Side-chain replacements in a minibinder against TerE

A loop phenylalanine, flanked by a second phenylalanine and an asparagine, marked the binding site on tellurium resistance protein TerE from Serratia marcescens. A 79-residue minibinder faced this site mainly with its third and fourth helices. All structures and binding outcomes described here were computed, and none was measured.

Target sequence: MAVSLVKGGNVSLTKEAPTMNVAMVGLGWDARVTDGQGFDLDASVFAVGEDGKVLSDAHFIFFNNKTSPDGAVEHQGDNRTGEGDGDDEQVKIDLTKVSADIKKLVFAVTIYDAEARKQNFGMVSNSFMRVYNNDNGTEIARFDLSEDASTETAMVFGELYRHGAEWKFKAVGQGFAGGLAALASQHGVNI

Starting binder: DPYMRTPEEQRKFEALLRELVAIARRQGFPESLIQEVVEAFRRKFERGDAGVVMLMLRMQIRNLPNMTPEELREWLRRN

Backbone model:
């Protein structure tokens, strides 16, 4: 039975799925507008150490850099279904391969070219982040982001992080000013 | 265009583009595919955040030796 998280909540993936080695993170949204330019949203992952910064620019995972240096985090590309519960993007994580120096995986979604297109997350609905066991497809936990209005163009959906010997999922749902550039710089990417 | 490019930013961008092209040619990518990728990065640079676009270009350079032409065409479809 999947755990439904609220903003700021967390759950132990290790306790909920003690045999899971490979997690799949699904990220989804509904961003079509009736009379404007289409939205171009991209998911990314910051693999960060104790200081909350990426270990290198290669630990910024996105469509142009799909696999982390340790091979543990793999961006699966675009899986747009258009409607319903289908994930728009997926990230595969082999939890057993994540380098010990990586303490947290930060999942963000950003709107490409948002300033020029006058787009922001206030125009995006039905956003979610979910974690499921890759071997059997069982959904373990889900966070449906709130529909609060937001003027930001980047959003951290959630985090997977180490807590003792466990991996936990934290629901975040926090917007960031300055888009991808600011968010990446905040996580130590060389911008 | 809400972004203005400094001469230094333009020089850095062009140098990265030259590096991308050199690697792609050594890898044997079709020339037409290479030129489409170059044009995609030029459009991004003209209209996007220069730092983000140059980061994307640096990552493409790093990853290109491990990509197939079809993977690069898939990138083009998104960009």
């Amino acid at each position: 039975m999947a755990v439904s998280l609220v903003k700021g909540g967390n759950v132990s993936l290790t306790k909920e799925a003690p045999t899971m080695n490979v997690a799949m993170v699904g990220l989804g949204w509904d961003a079509r507008v009736t009379d404007g330019q289409g939205f171009d949203l991209d998911a990314s992952v910051f693999a960060v150490g104790e200081d909350g910064k990426v270990l290198s620019d290669a630990h910024f995972i996105f469509f142009n850099n799909k696999t982390s240096p340790d091979g543990a985090v793999e961006h699966q590309g675009d899986n747009r279904t258009g409607e319903g519960d289908g994930d728009d993007e997926q990230v595969k994580i082999d939890l057993t391969k994540v380098s010990a120096d990586i303490k947290k995986l930060v999942f963000a979604v950003t709107i490409y070219d948002a300033e020029a297109r006058k787009q922001n997350f206030g125009m995006v609905s039905n956003s979610f982040m979910r974690v499921y066991n890759n071997d059997n497809g069982t959904e373990i936990a889900r966070f449906d982001l709130s529909e609060d209005a937001s003027t930001e163009t980047a959003m951290v959906f959630g985090e997977l992080y180490r807590h003792g010997a466990e991996w936990k999922f934290k629901a975040v749902g926090q917007g960031f000013a300055g888009g991808l550039a600011a968010l990446a710089s905040q996580h130590g990417v060389n911008i | 265009d809400p972004y203005m490019r400094t001469p230094e930013e333009q020089r850095k961008f062009e140098a990265l583009l030259r590096e991308l092209v050199a690697i792609a040619r050594r890898q044997g990518f079709p020339e037409s595919l290479i030129q489409e990728v170059v044009e995609a990065f030029r459009r991004k640079f003209e209209r996007g955040d220069a730092g983000v676009v140059m980061l994307m270009l640096r990552m493409q350079i790093r990853n290109l030796p491990n990509m197939t032409p079809e993977e690069l065409r898939e990138w083009l479809r998104r960009n």

The starting binder served as the current lead. The first candidate carried R78->S in helix 4, where the arginine had formed salt bridges with target D42 and E89 and rested against F63. It was predicted to match the lead in binding and was not kept. No reliable pose emerged, but the salt bridges seemed dispensable in this setting.

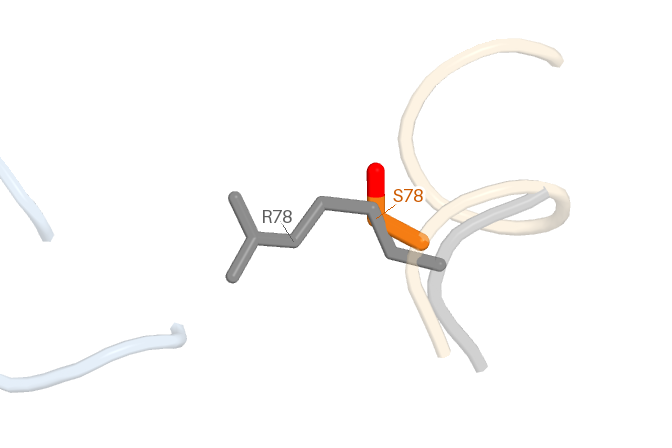
R78->S, with the old binder laid onto the new pose, the old side chain gray and the new one orange; target residues, blue in close-ups, were too distant to draw. These views use one predicted model apiece and draw its polar contacts as dashes; the text goes by what most predictions agree on, which may be fewer bonds.

R58->G removed a helix 3 side chain that had hydrogen-bonded to the backbone of target N190. The variant was predicted to bind worse. Its pose was uncertain, but both the loss of that bond and glycine's tendency to destabilize helices were plausible causes.

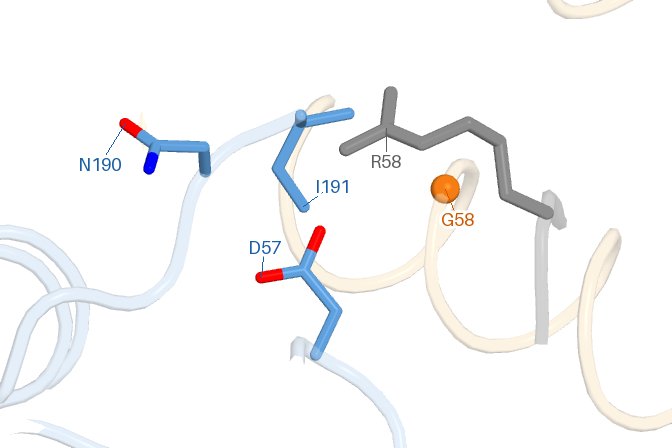
R58->G beside target D57, N190 and I191.

D49->G altered a binder loop residue that had leaned on target A181. In predicted binding, this candidate stood below the current lead. There was no dependable pose, though glycine may have given up the contact and loosened the loop leading into helix 3.

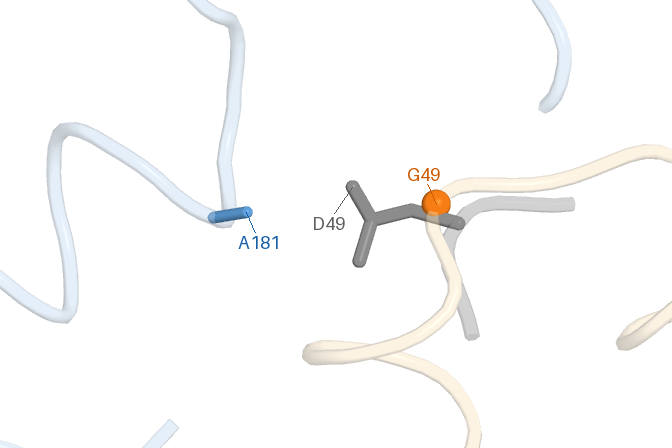
D49->G beside target A181.

L55->I changed a helix 3 leucine nestled among target D57, F60, V189 and I191. The replacement was expected to make the binder stick less tightly. The new contacts could not be assigned. Isoleucine branches closer to the backbone than leucine, so this largely hydrophobic patch probably discriminated by shape.

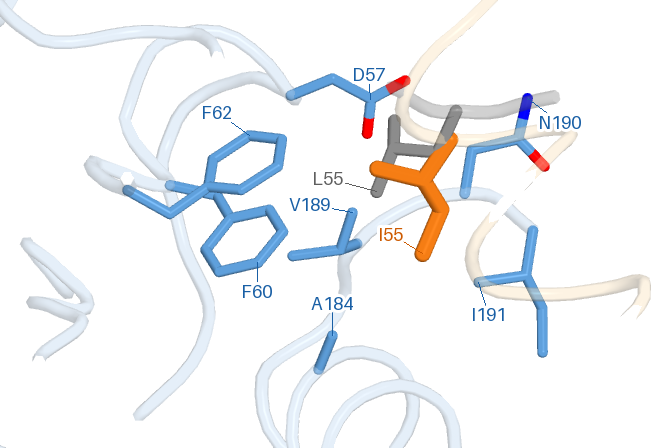
L55->I among target D57, F60, V189 and I191.

The next candidate combined R58->K, M59->S and W75->H. In helix 3, R58 had bonded to the target N190 backbone and M59 had lain across F62, N64 and N65; in helix 4, W75 had covered target F63 and N64 and hydrogen-bonded to the latter. This binder was predicted to perform about as well as the lead, which stayed in place. Without a trustworthy pose, neutral replacements could not be told from opposing ones.

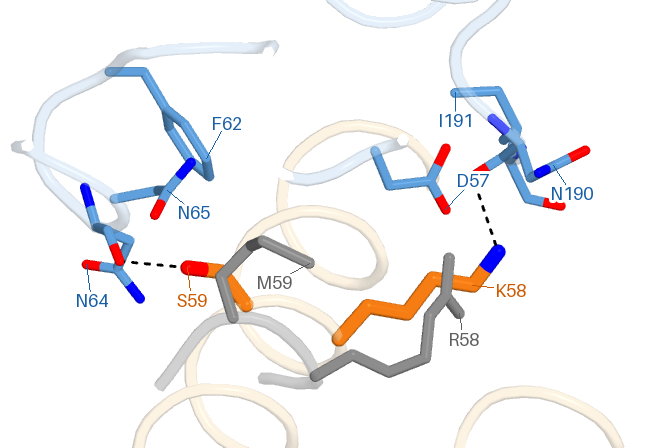
M59->S and R58->K with target F62, N64, N65 and N190.

M56->I, R58->N and M59->Q were made together in helix 3. M56 had touched target F63, R58 the target N190 backbone, and M59 target F62, N64 and N65. Modelled binding was worse. The pose was unsettled, and no single replacement could be blamed.

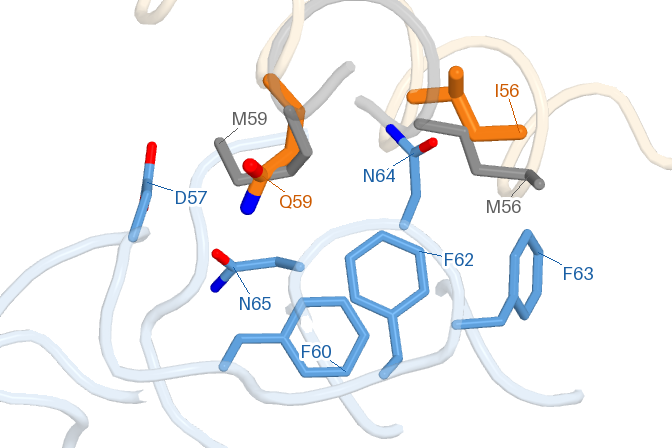
M59->Q and M56->I with target F62, F63, N64 and N65.

W75->H was then made alone, replacing the tryptophan that lay against target F63 and N64. Its predicted standing was slightly above the lead's, and it became the current lead. Histidine preserved the packing and the bond to N64 and added a hydrogen bond to the F63 backbone, so a compact polar ring may have suited this loop edge. Elsewhere, binder M56 reached target N64, while binder K44 lost its bond to target Y112.

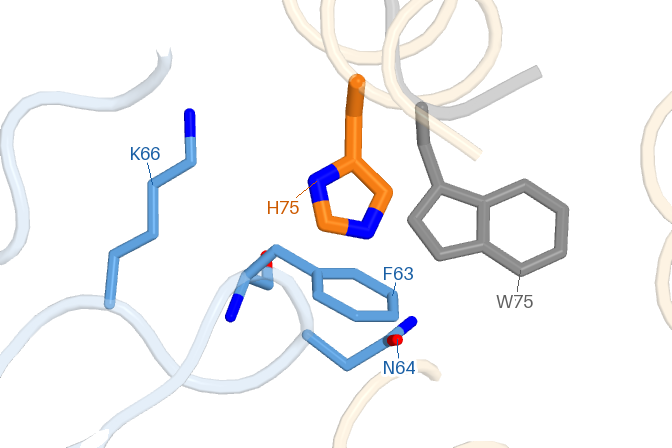
W75->H beside target F63, N64 and K66.

R78->S was tried on this new background, where the arginine sat near the like charge of target K66. The binder was predicted to hold less tightly. Serine made no steady contact. Binder P2 and Y3 gained contacts with target A116 and D113, respectively, but binder M59 left target F62 and N64, and binder N63 lost its bond to the N64 backbone. A looser grip on that loop may have outweighed any relief from repulsion.

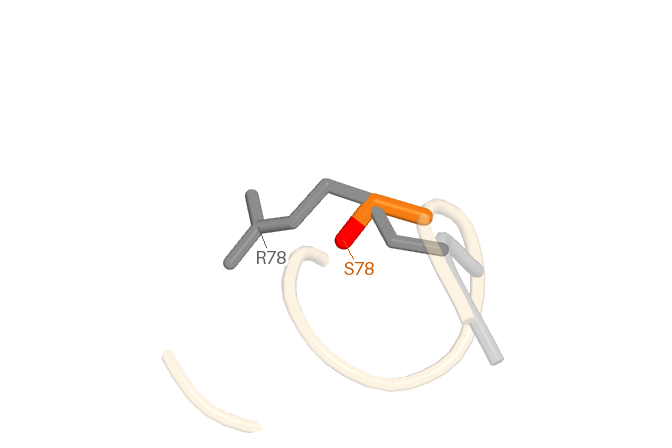
R78->S, with the old binder laid onto the new pose and no target residue near enough to draw.

Another candidate carried L55->M, M59->H and H75->L. L55 had contacted target D57, F60 and V189, M59 had covered target F62, N64 and N65, and H75 had hydrogen-bonded to target N64 and the F63 backbone. It was predicted to fall far short of the lead and had no reliable pose. Leucine could not supply histidine's side-chain hydrogen bonds, but its share of the loss was unknown.

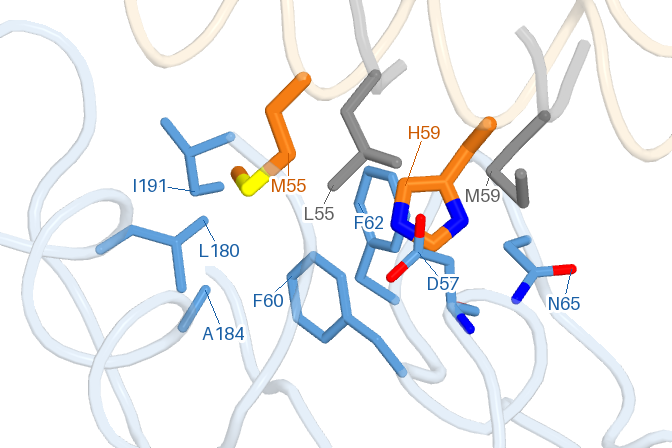
M59->H and L55->M with target D57, F60, F62 and N65.

R78->H replaced the same helix 4 arginine near target K66. Computed binding was slightly better, and the candidate became the current lead. Histidine hydrogen-bonded to target D42 and D78 and rested on F63. Being mostly uncharged, it probably eased the repulsion while offering contacts that serine had not made.

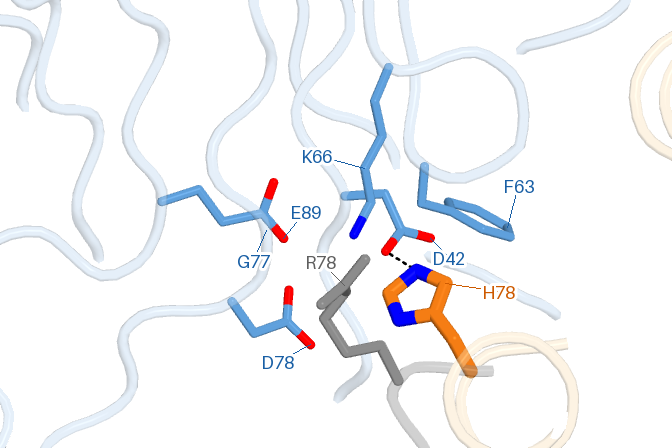
R78->H among target D42, F63, K66 and D78.

M56->V shortened a helix 3 methionine that only grazed target F62, F63 and N64. The replacement was expected to weaken binding. Valine still brushed F62 and N64 but no longer F63; binder E74 picked up target F63, and binder M59 lost target N64. Methionine's reach, or its greater compatibility with a helix, may have mattered more than its light contacts suggested.

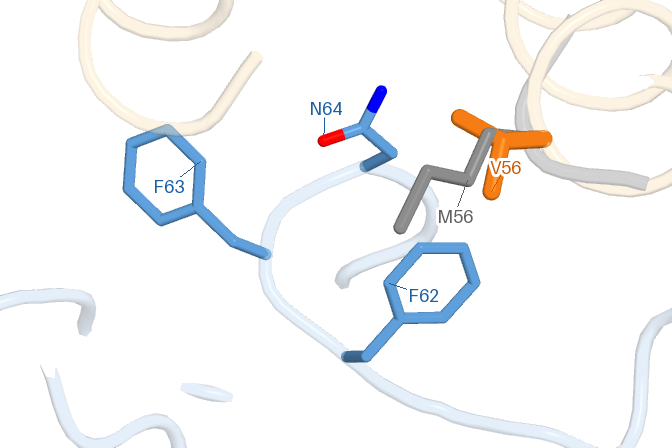
M56->V beside target F62, F63 and N64.

M59->S, on its own, replaced the methionine lying over target F62, N64 and N65. This binder was predicted to outperform the lead by a wide margin and took its place. Serine kept contact with F62 and hydrogen-bonded to the N64 backbone. The pose shifted: binder P2 and Y3 met target A116 and Y3 bonded to target D113, while binder D49 and V52 left target A181 and binder L55 left target D57. A small hydroxyl-bearing residue apparently let helix 3 settle better against the loop. The earlier triple containing this serine had shown no gain, perhaps because of R58->K or the different residue at binder position 78.

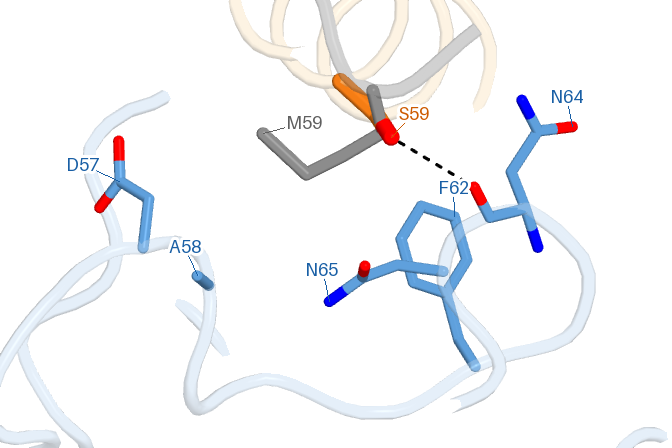
M59->S beside target F62, N64 and N65.

R62->T changed a helix 3 arginine that lay along target D57 and A58. The variant was predicted to bind much as before and was not kept. Threonine made no lasting contact, and binder V52 and R58 lost contacts with target L180, N190 and I191. In possible compensation, the backbones of binder D49 and M56 bonded to target D113 and N64, respectively, and binder H75 settled against N64.

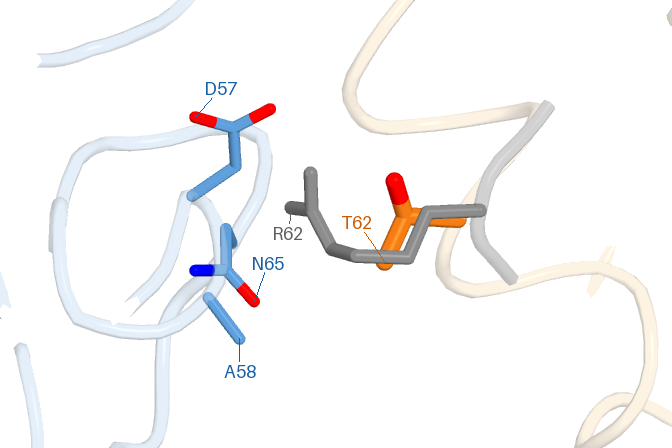
R62->T beside target D57, A58 and N65.

P2->I, M56->L and S59->V came together. P2, in the binder's opening loop, had touched target A116, M56 had touched target F63 and N64, and S59 had met target F62 and bonded to the N64 backbone. The set ranked far below the current lead in predicted binding, with no dependable pose. Valine lacked serine's hydroxyl, but either companion could also have been costly.

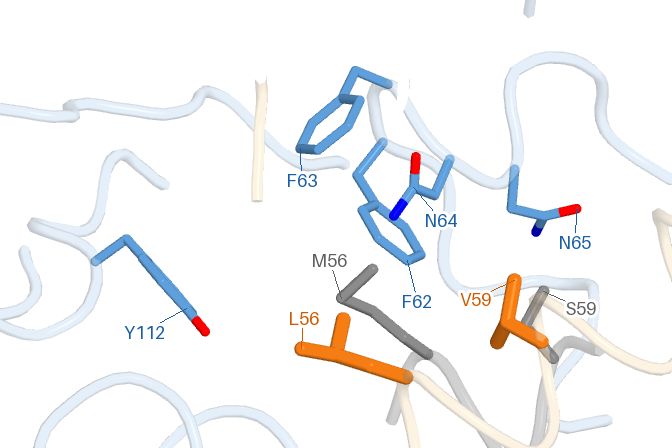
S59->V and M56->L with target F62, F63, N64 and Y112.

P2->Y exchanged the proline against target A116 for a large aromatic residue. The binder was predicted to stick far less tightly. Tyrosine found no steady partner. Binder D49 lost its contacts with target Y112 and approached the like charge of E115, and binder V52 left target L180, although binder M54 and S59 gained packing on target I191 and N64. The compact, rigid proline may have helped position this end of the interface.

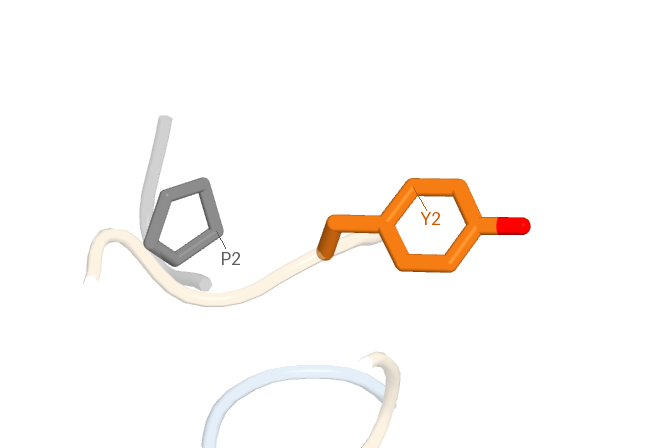
P2->Y, with the old binder laid onto the new pose and no target residue near enough to draw.

G48->E added a side chain where a binder loop had only skimmed target Y112 and D113. This candidate was predicted to bind far worse than the lead. Glutamate lay against Y112 and hydrogen-bonded to it, and the binder M56 backbone bonded to target N64. However, binder D49 lost its packing and backbone bond to Y112, and binder V52 lost target L180. On this background, the new contacts apparently did not repay those displaced.

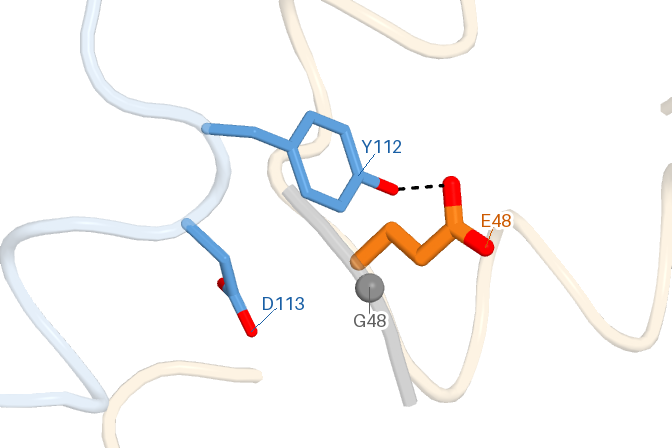
G48->E beside target Y112 and D113.

V52->M lengthened a helix 3 valine seated against target F63, Y112 and L180. Modelled binding was worse. Methionine reached target F60, L180, A181 and I191, and the pose shifted. Binder D49 and L55 gained contacts, but binder P2 and Y3 lost theirs with target A116 and D113, suggesting that the added bulk levered the opening loop away.

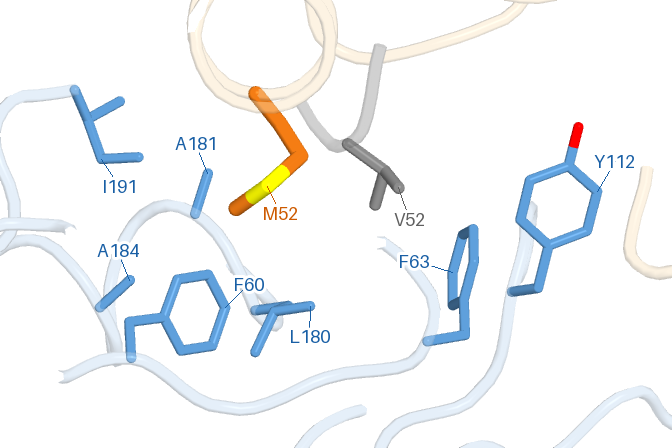
V52->M among target F60, F63, Y112, L180, A181 and I191.

G48->E was next combined with M54->L and H75->W. G48 had skimmed target Y112 and D113, M54 in helix 3 had no steady partner, and H75 by now only brushed target N64. The set stood above the current lead in predicted binding and replaced it. E48 again packed against and bonded to target Y112, L54 met target I191, and W75 hydrogen-bonded to target N64, which also gained bonds from binder S59 and the M56 backbone. Binder D49 and V52 lost the same contacts as with G48->E alone. The reversal therefore presumably depended on L54, W75 or both, but no candidate separated them.

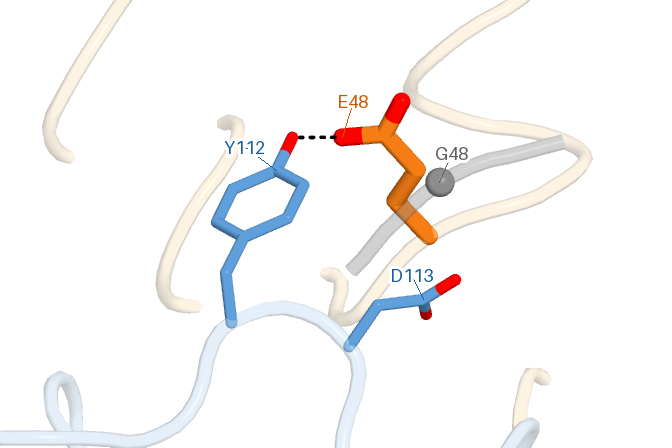
G48->E in the triple replacement, beside target Y112 and D113.

This last candidate was the best overall and was predicted to bind far better than the start. It carried G48->E, M54->L, M59->S and R78->H, with position 75 restored to tryptophan.

Final binder: DPYMRTPEEQRKFEALLRELVAIARRQGFPESLIQEVVEAFRRKFEREDAGVVLLMLRSQIRNLPNMTPEELREWLRHN

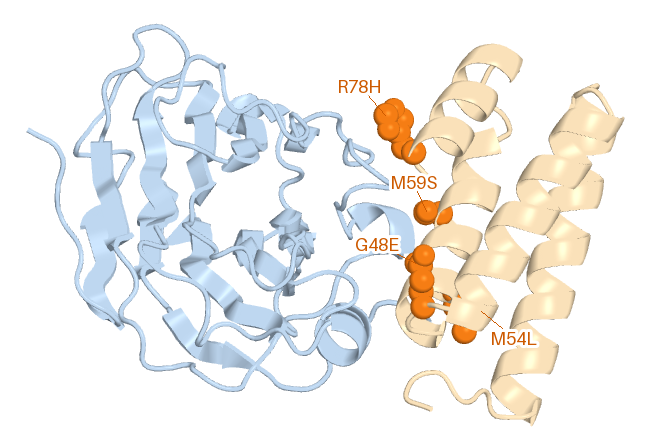
The final complex, with the target pale blue, the binder pale orange and side chains differing from the start as orange spheres.

The predictions favored a binder whose third helix spanned the target's F62 to N65 loop and the hydrophobic patch around F60 and I191. At the loop, the clearest preference was for a small hydrogen-bonding serine at binder position 59, joined around target N64 by binder M56, Q60, N63 and W75. At the patch, they favored leucine at binder position 55 and a long arginine at 58 reaching the target backbone. Compact valine at 52 and proline at 2 were preferred to the larger residues tried, and histidine at 78 gave a slight gain, although it had no steady contact in the final model. Glutamate at 48, facing target Y112, was favored only in company with binder L54 and W75. The changes to avoid were glycine at binder positions 49 and 58, beta-branched side chains at 55 and 56, added bulk at 2 and 52, and glutamate at 48 on its own.